Interviewer: The target is a bacterial DUF5615 domain-containing protein, with this sequence: MEKIKLYIDEDLSDRIAVALRSKGFNVVSAHELDMRGKADKEQLAYATKHGRVLLPRNVKHFVILQREYYEKGMSHNGIVVTDYLPLKELSRRITNFLNVRQRDEIKNSLDWLQNYK

The starting binder is a nanobody, with this sequence: QLQLQESGPGLVKPSETLSLTCTVSGGSVSSSSYYWGWIRQPPGKGLEWIGHIILIEFTFYNPSLENRVTISVDTSKNQFSLKLSSVTAADTAVYYCARGRARIPRDGRMIPDYRGQGTLVTVSS

The predicted pose of the binder on its target:
Amino acid sequence: MEKIKLYIDEDLSDRIAVALRSKGFNVVSAHELDMRGKADKEQLAYATKHGRVLLPRNVKHFVILQREYYEKGMSHNGIVVTDYLPLKELSRRITNFLNVRQRDEIKNSLDWLQNYK
Amino acid sequence: QLQLQESGPGLVKPSETLSLTCTVSGGSVSSSSYYWGWIRQPPGKGLEWIGHIILIEFTFYNPSLENRVTISVDTSKNQFSLKLSSVTAADTAVYYCARGRARIPRDGRMIPDYRGQGTLVTVSS
């Protein structure tokens, strides 16, 4: 089974990507990829092009995008949304998510990081 | 403890609107972690996903039913509802309300973690 490659939106600290990589996970952030300031749709398109699951904060915007992708028959590699969390809790939940899910399980779907408490 | 209870008429005439309500106890229909929806099982057949709603406003419907289905939420009563218009005998089924967590798949299919006991709705003259 293929492991998830994660792309963290600019609304989240790039320090989380560094920390997760030190644990052996494949994680990059928008800050590291010069993608700051890009719209939510552009962030999803970039993650999709590079085989990555997108982790953003703006739940409502990404539910809207999920619906748009559904209606237009478009594909992505998965979205996992989160509310604001302190860095330690955010890191813990992302770790749980990456350990529980495989790449094919999340493709074209939207999940909630709070499901991985 | 979460409980889901279907209510509504058990008999509906052809061409009319089937209307069901699900009352939620031990949880909130406003939760950002869950979606709320409806599935049905026609006599002698498998389960069919009807649709679901998330964040009280975003609906995902089975494409075969989408022109006839409305799912909505009443936050003041902690309820969500199903309306299915222009019913025929083919709409006779046991209807279940349900909750799902985890994700919104691309095809919108609901994978419930809770469902109610179900209510038989018969479409007949």
């Amino acid at each position: 089974m293929e492991k998830i490659k994660l792309y963290i939106d600019e609304d989240l600290s790039d320090r989380i990507a560094v920390a997760l990589r030190s644990k052996g996970f494949n994680v990059v952030s928008a800050h590291e990829l010069d993608m700051r300031g890009k719209a939510d749709k552009e962030q999803l398109a970039y993650a999709t092009k590079h085989g990555r699951v997108l982790l953003p904060r703006n739940v409502k915007h990404f539910v809207i995008l999920q619906r748009e992708y559904y209606e237009k028959g478009m594909s992505h590699n998965g979205i996992v949304v989160t509310d604001y969390l302190p860095l330690k809790e955010l890191s813990r939940r992302i770790t749980n998510f990456l350990n529980v899910r495989q790449r094919d399980e999340i493709k074209n779907s939207l999940d909630w990081l709070q499901n991985y408490k | 403890q979460l409980q889901l209870q279907e209510s509504g008429p058990g008999l509906v005439k052809p061409s009319e609107t089937l209307s069901l309500t699900c009352t939620v106890s031990g949880g909130s229909v406003s939760s950002s972690s869950y979606y709320w929806g409806w599935i049905r099982q026609p006599p002698g057949k498998g389960l069919e996903w009807i649709g679901h709603i998330i964040l009280i406003e975003f609906t995902f419907y089975n494409p075969s039913l989408e022109n006839r289905v409305t799912i909505s939420v009443d936050t003041s009563k902690n309820q969500f509802s199903l309306k299915l218009s222009s019913v025929t005998a083919a709409d006779t089924a046991v209807y279940y309300c349900a909750r799902g967590r985890a994700r919104i798949p691309r095809d919108g299919r609901m994978i419930p973690d809770y469902r109610g006991q179900g209510t038989l709705v018969t479409v007949s003259s």

Where do they meet?

Designer: The structures and outcomes here are a model's predictions, plausible but not verified by measurement. The site combines a target helix bearing K60, V63, I64, Q66 and R67 with a strand running from L110 to W112, followed by Q114 and N115. Numbering is sequential along each chain, with no antibody scheme.

The binder's CDR2 loop lays F58 and F60 against the helix and I54 against target W112. CDR3 follows the strand, while S33 in CDR1 hydrogen-bonds to target Q114.

Interviewer: What does R101P in CDR3 do?

Designer: It comes out ahead in the prediction and becomes the working design. Arginine and proline both only graze target N115, so direct contact explains little. Elsewhere, binder F58 gains packing against target R67. Proline restricts the backbone and may favor a loop shape that suits the site.

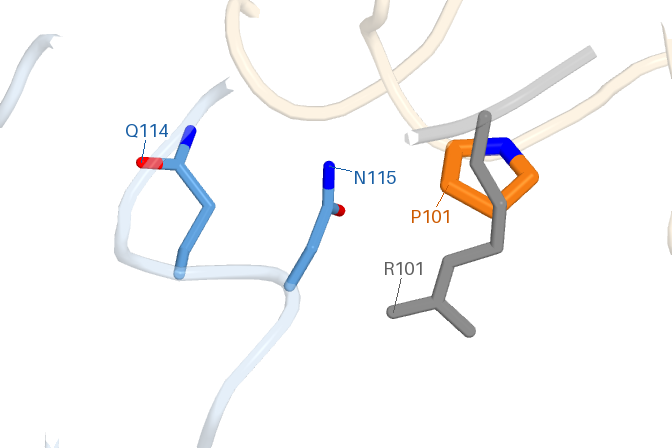
R101P is shown near target Q114 and N115, with the old side chain gray, the new one orange and target residues blue. Only one of the repeated predictions is pictured each time, with dashes for its possible hydrogen bonds; the text follows the consensus of the predictions, so the two can differ.

Interviewer: And I104S, further along that loop?

Designer: That is predicted to destabilize the complex severely, so isoleucine stays. I104 nestles against target V63, Q66, L110 and W112, and its backbone hydrogen-bonds to that of L110. The serine mutant has no reliable placement. A small polar side chain probably cannot fill this largely hydrophobic patch.

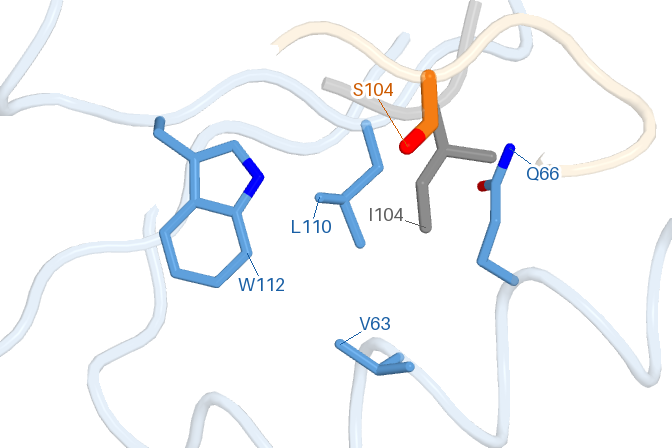
I104S is shown with target V63, Q66, L110 and W112.

Interviewer: How does F60Y in CDR2 fare?

Designer: It comes out about level, and the working design keeps phenylalanine. F60 rests against target R67, whereas tyrosine only brushes V63 and R67. Binder F58 also loses its packing with R67. The added hydroxyl brings no evident benefit.

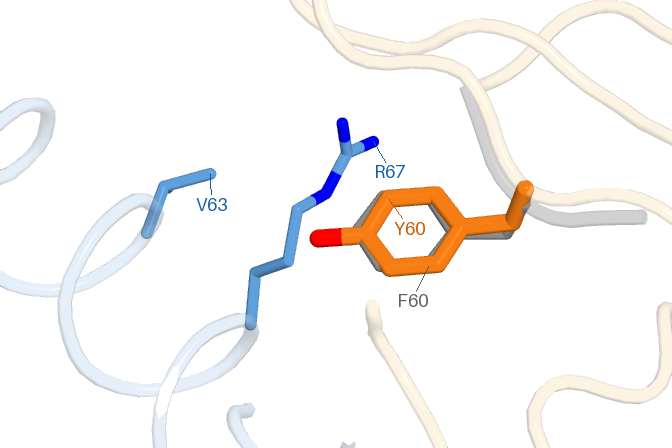
F60Y appears beside target V63 and R67.

Interviewer: What about I54P, also in CDR2?

Designer: This mutant falls behind in the prediction and is set aside. Isoleucine lies against target W112, and with proline the binder's position becomes uncertain. Proline may offer the tryptophan less hydrophobic surface, or it may distort the loop.

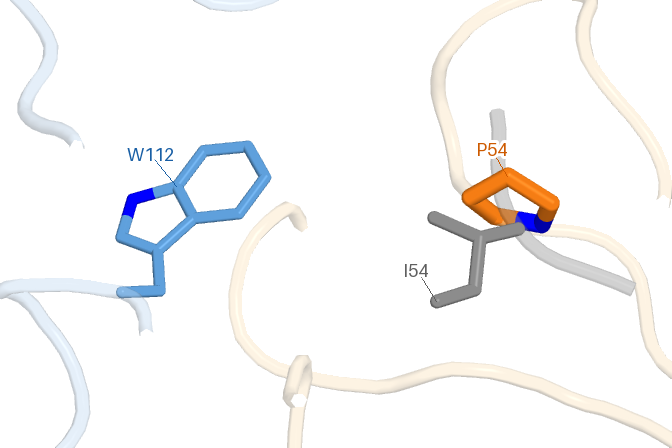
I54P is drawn with target W112.

Interviewer: Suppose S33G in CDR1 is combined with F58D in CDR2?

Designer: The pair is predicted to destabilize the complex and is not kept. In the working design, S33 only skims target Q114, while F58 covers K60, V63, I64 and R67. The mutant yields no dependable arrangement. Putting a charged aspartate against valine and isoleucine could be costly, but the substitutions' effects are not separated here.

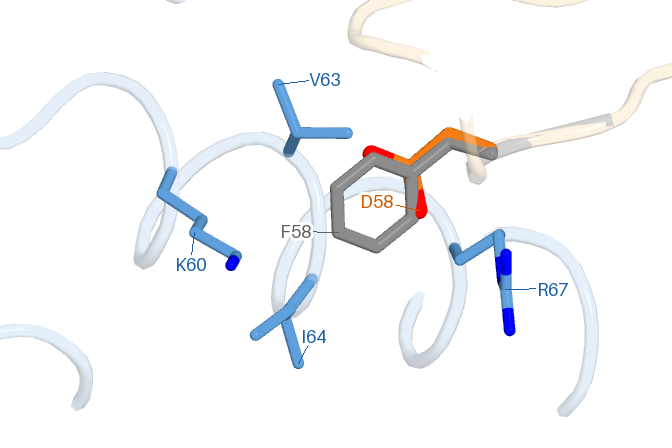
F58D is laid onto the earlier design's pose, beside target K60, V63, I64 and R67.

Interviewer: What happens with E57G and F58S together in CDR2?

Designer: They come out far behind, leaving the working design unchanged. E57 forms a salt bridge with target K60, next to where F58 meets the helix. Glycine removes the charge and serine the aromatic ring, and the binder can no longer be placed with confidence. Either loss, or both, could be responsible.

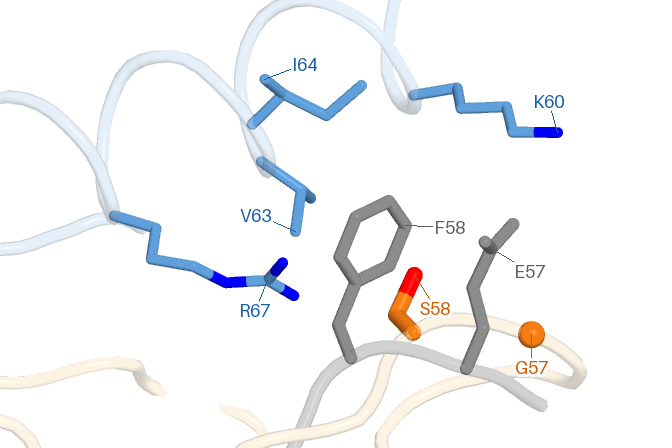
E57G and F58S are shown with target K60, V63, I64 and R67.

Interviewer: Back in CDR3, what does P101N do?

Designer: The prediction puts it far behind, so proline remains. P101 has only a glancing contact with target N115, and the asparagine mutant has no trustworthy structure to compare. Loop shape may matter, but the starting design manages with arginine, so losing proline's rigidity is unlikely to be the whole explanation.

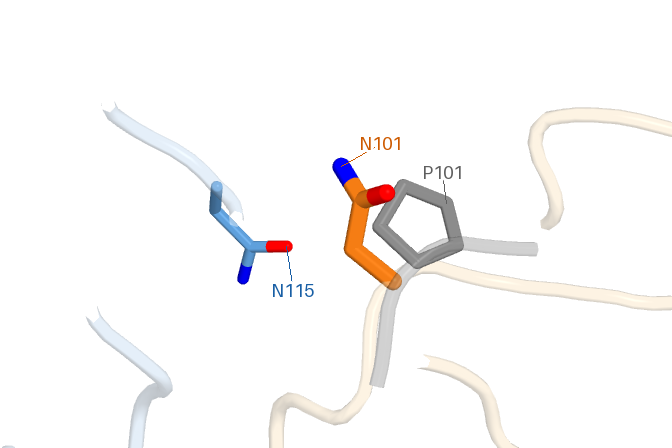
P101N appears next to target N115.

Interviewer: What if F58I in CDR2 is paired with I104R in CDR3?

Designer: That mutant comes out far behind in the prediction, and neither substitution is kept. F58 spans target K60, V63, I64 and R67, and I104 fits against V63, Q66, L110 and W112, but the mutant's contacts are uncertain. Arginine may be too long and too charged for that patch, and isoleucine may cover the helix less well than a ring. Neither can be blamed alone.

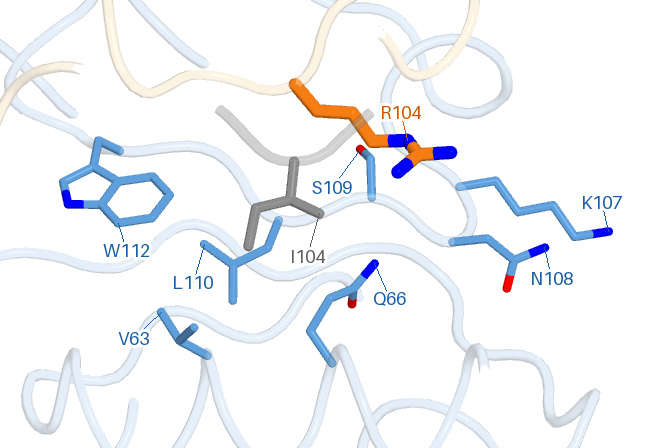
I104R is laid onto the earlier design's pose, among target V63, Q66, L110 and W112.

Interviewer: And A102G in CDR3?

Designer: Strong destabilization is predicted, and alanine stays. A102 sits against target W112 and makes a backbone hydrogen bond to N115. With glycine, no clear binding arrangement emerges. Removing the methyl group probably sacrifices packing and loosens the backbone.

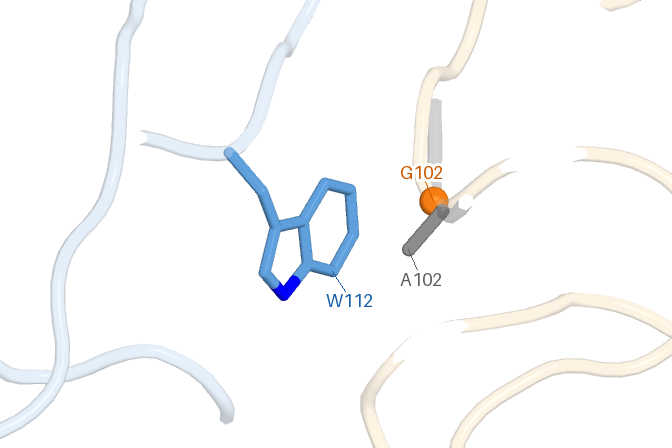
A102G is drawn beside target W112.

Interviewer: How about R103L, the next position in CDR3?

Designer: It comes out behind in the prediction and is dropped. Arginine both packs against target D111 and forms a salt bridge with it, despite lying near the target's own positively charged R101. Leucine keeps the packing but loses the bridge, and binder F58 loses its packing with target R67. The attraction to D111 seems to outweigh the nearby repulsion.

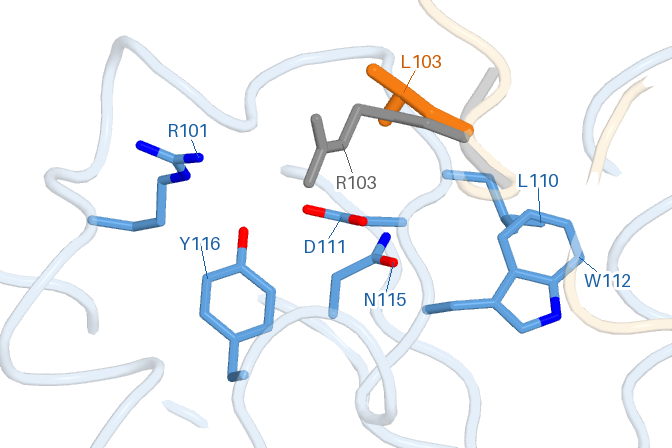
R103L is shown among target R101, D111, W112 and N115.

Interviewer: What does R106H in the same loop change?

Designer: Predicted stability is essentially unchanged, so arginine is retained. Both side chains lie against target N108. The histidine mutant adds a backbone hydrogen bond to target S109 but loses the packing between binder F58 and target R67. An extra hydrogen bond need not improve the whole interface.

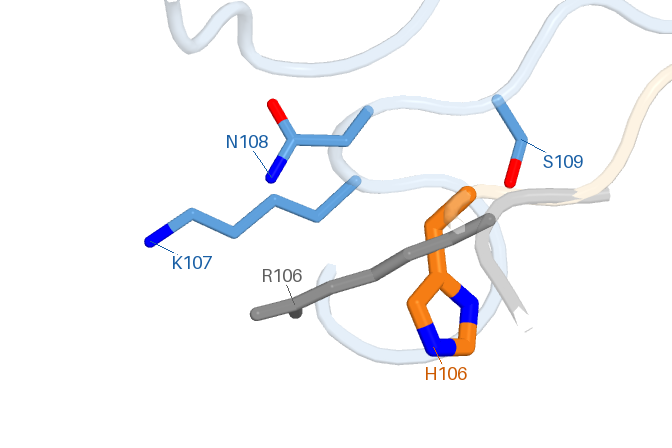
R106H appears with target K107, N108 and S109.

Interviewer: And P105A, just before it?

Designer: That mutant is roughly even with the working design and is not carried forward. Proline and alanine each make only faint contact with target S109, and the proline ring appears dispensable here.

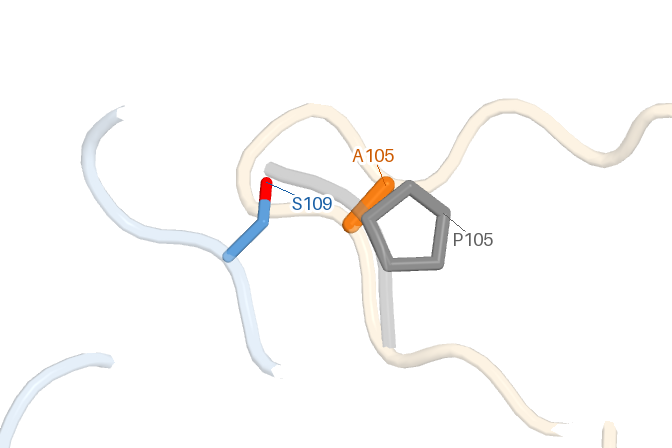
P105A is drawn near target S109.

Interviewer: What about S33G in CDR1 together with P105T in CDR3?

Designer: This pair comes out far ahead in the prediction and becomes the working design. Its own contacts remain light: glycine brushes target W112, Q114 and N115, where serine brushes Q114, and threonine grazes S109 as proline does.

The clearer changes are nearby. Binder S32 gains hydrogen bonds to target D83 and W112, and binder R103 gains one to the backbone of target E105, although F58 loses its packing with target R67. Glycine may let CDR1 settle so that S32 reaches its partners, but neither substitution is seen alone, so the credit belongs to the pair.

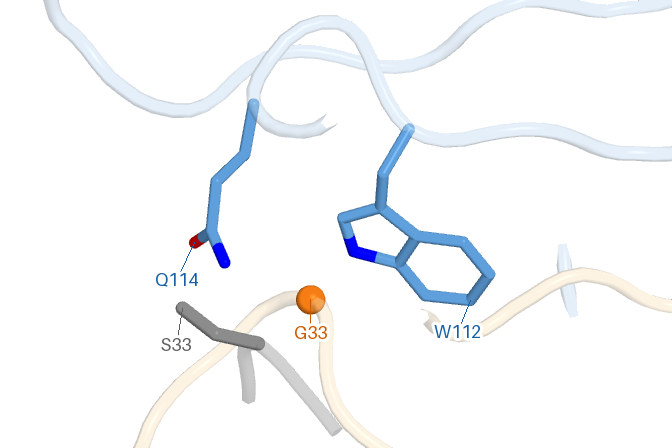
S33G is shown beside target W112 and Q114.

Interviewer: How does Y35A in CDR1 turn out?

Designer: It is predicted to stabilize the complex and joins the working design. Neither tyrosine nor alanine has a persistent contact with the target. Binder R103 gains packing with target N115 and loses its bond to E105. Binder F60 stops packing against target R67, and I104 loses a backbone hydrogen bond to target Q66. These changes do not explain the gain, which may be an indirect effect of removing a bulky ring.

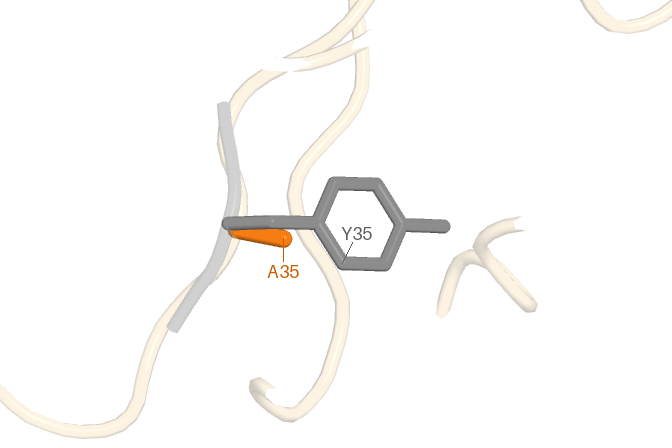
Y35A is shown with no target residue close enough to draw.

Interviewer: What comes of L55F in CDR2 with I104V in CDR3?

Designer: The prediction places them far behind, and neither is kept. L55 lightly touches target V59, K60, V63 and W112, whereas phenylalanine presses against W112 and Q114. Valine preserves much of I104's packing and its backbone bond to target L110, but no longer reaches V63.

The binder shifts, bringing its R106 against target N108 and its D107 against target Y70. Meanwhile, binder S32 loses its hydrogen bonds to D83 and W112, and F58 leaves target I64. The larger ring, the shorter side chain or both may be unseating it.

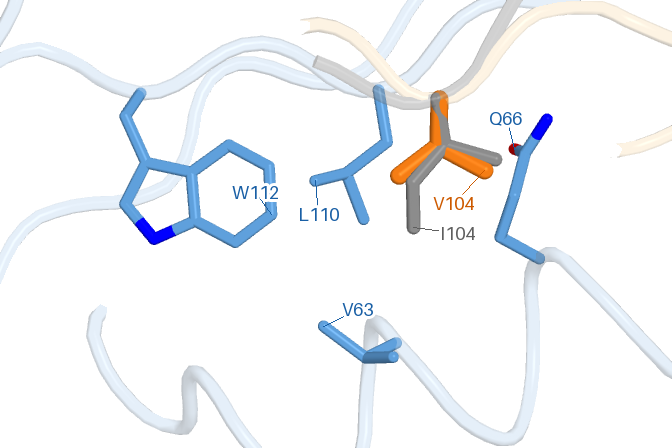
I104V appears with target V63, Q66, L110 and W112.

Interviewer: And M110F with I111H, in the binder's CDR3?

Designer: They make no appreciable difference to predicted stability, so the working design stands. Neither position engages the target consistently before or after, which probably explains the tolerance.

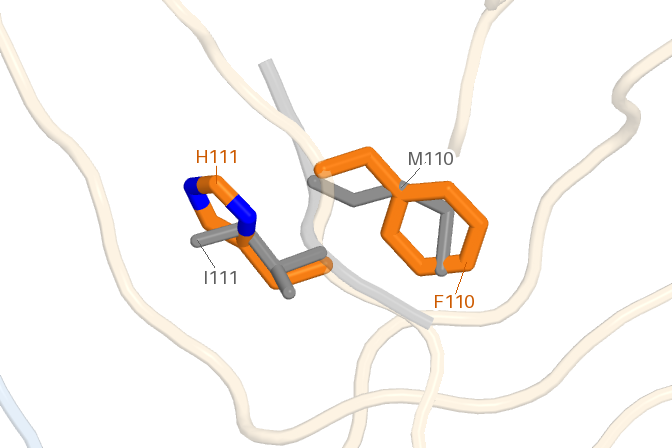
M110F and I111H are shown with no target residue near enough to include.

Interviewer: Which design is best overall?

Designer: The one carrying S33G, Y35A, R101P and P105T. It comes out far ahead of the start, with a confidently predicted interface.

Its sequence is: QLQLQESGPGLVKPSETLSLTCTVSGGSVSSSGYAWGWIRQPPGKGLEWIGHIILIEFTFYNPSLENRVTISVDTSKNQFSLKLSSVTAADTAVYYCARGPARITRDGRMIPDYRGQGTLVTVSS

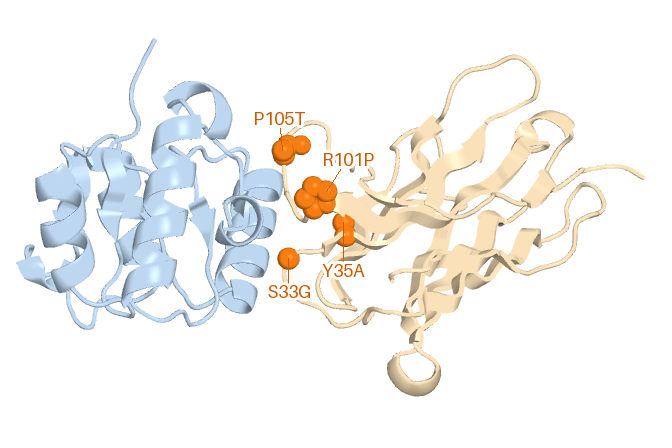
The whole final complex shows the target in pale blue and the binder in pale orange, with side chains that differ from the start as orange spheres.

Interviewer: So what does this target want from a binder?

Designer: The predictions favor closely fitted hydrophobic side chains around target W112 and the adjacent helix. On the binder, that means isoleucine at 54 and 104, alanine at 102 and an aromatic F58, though F58 is only ever changed alongside another residue. Around them, binder E57 and R103 supply opposite charges for target K60 and D111. Backbone hydrogen bonds link binder G33, T59, A102 and I104 to target Q114, R67, N115 and L110, respectively.

They also favor residues that may help position the loops: proline at 101, alanine at 35, and glycine at 33 paired with threonine at 105, with S32 bonding to target D83 and W112. They argue against shrinking the central hydrophobic side chains or making them polar, removing the charge at 103, and placing proline at 54 or asparagine at 101.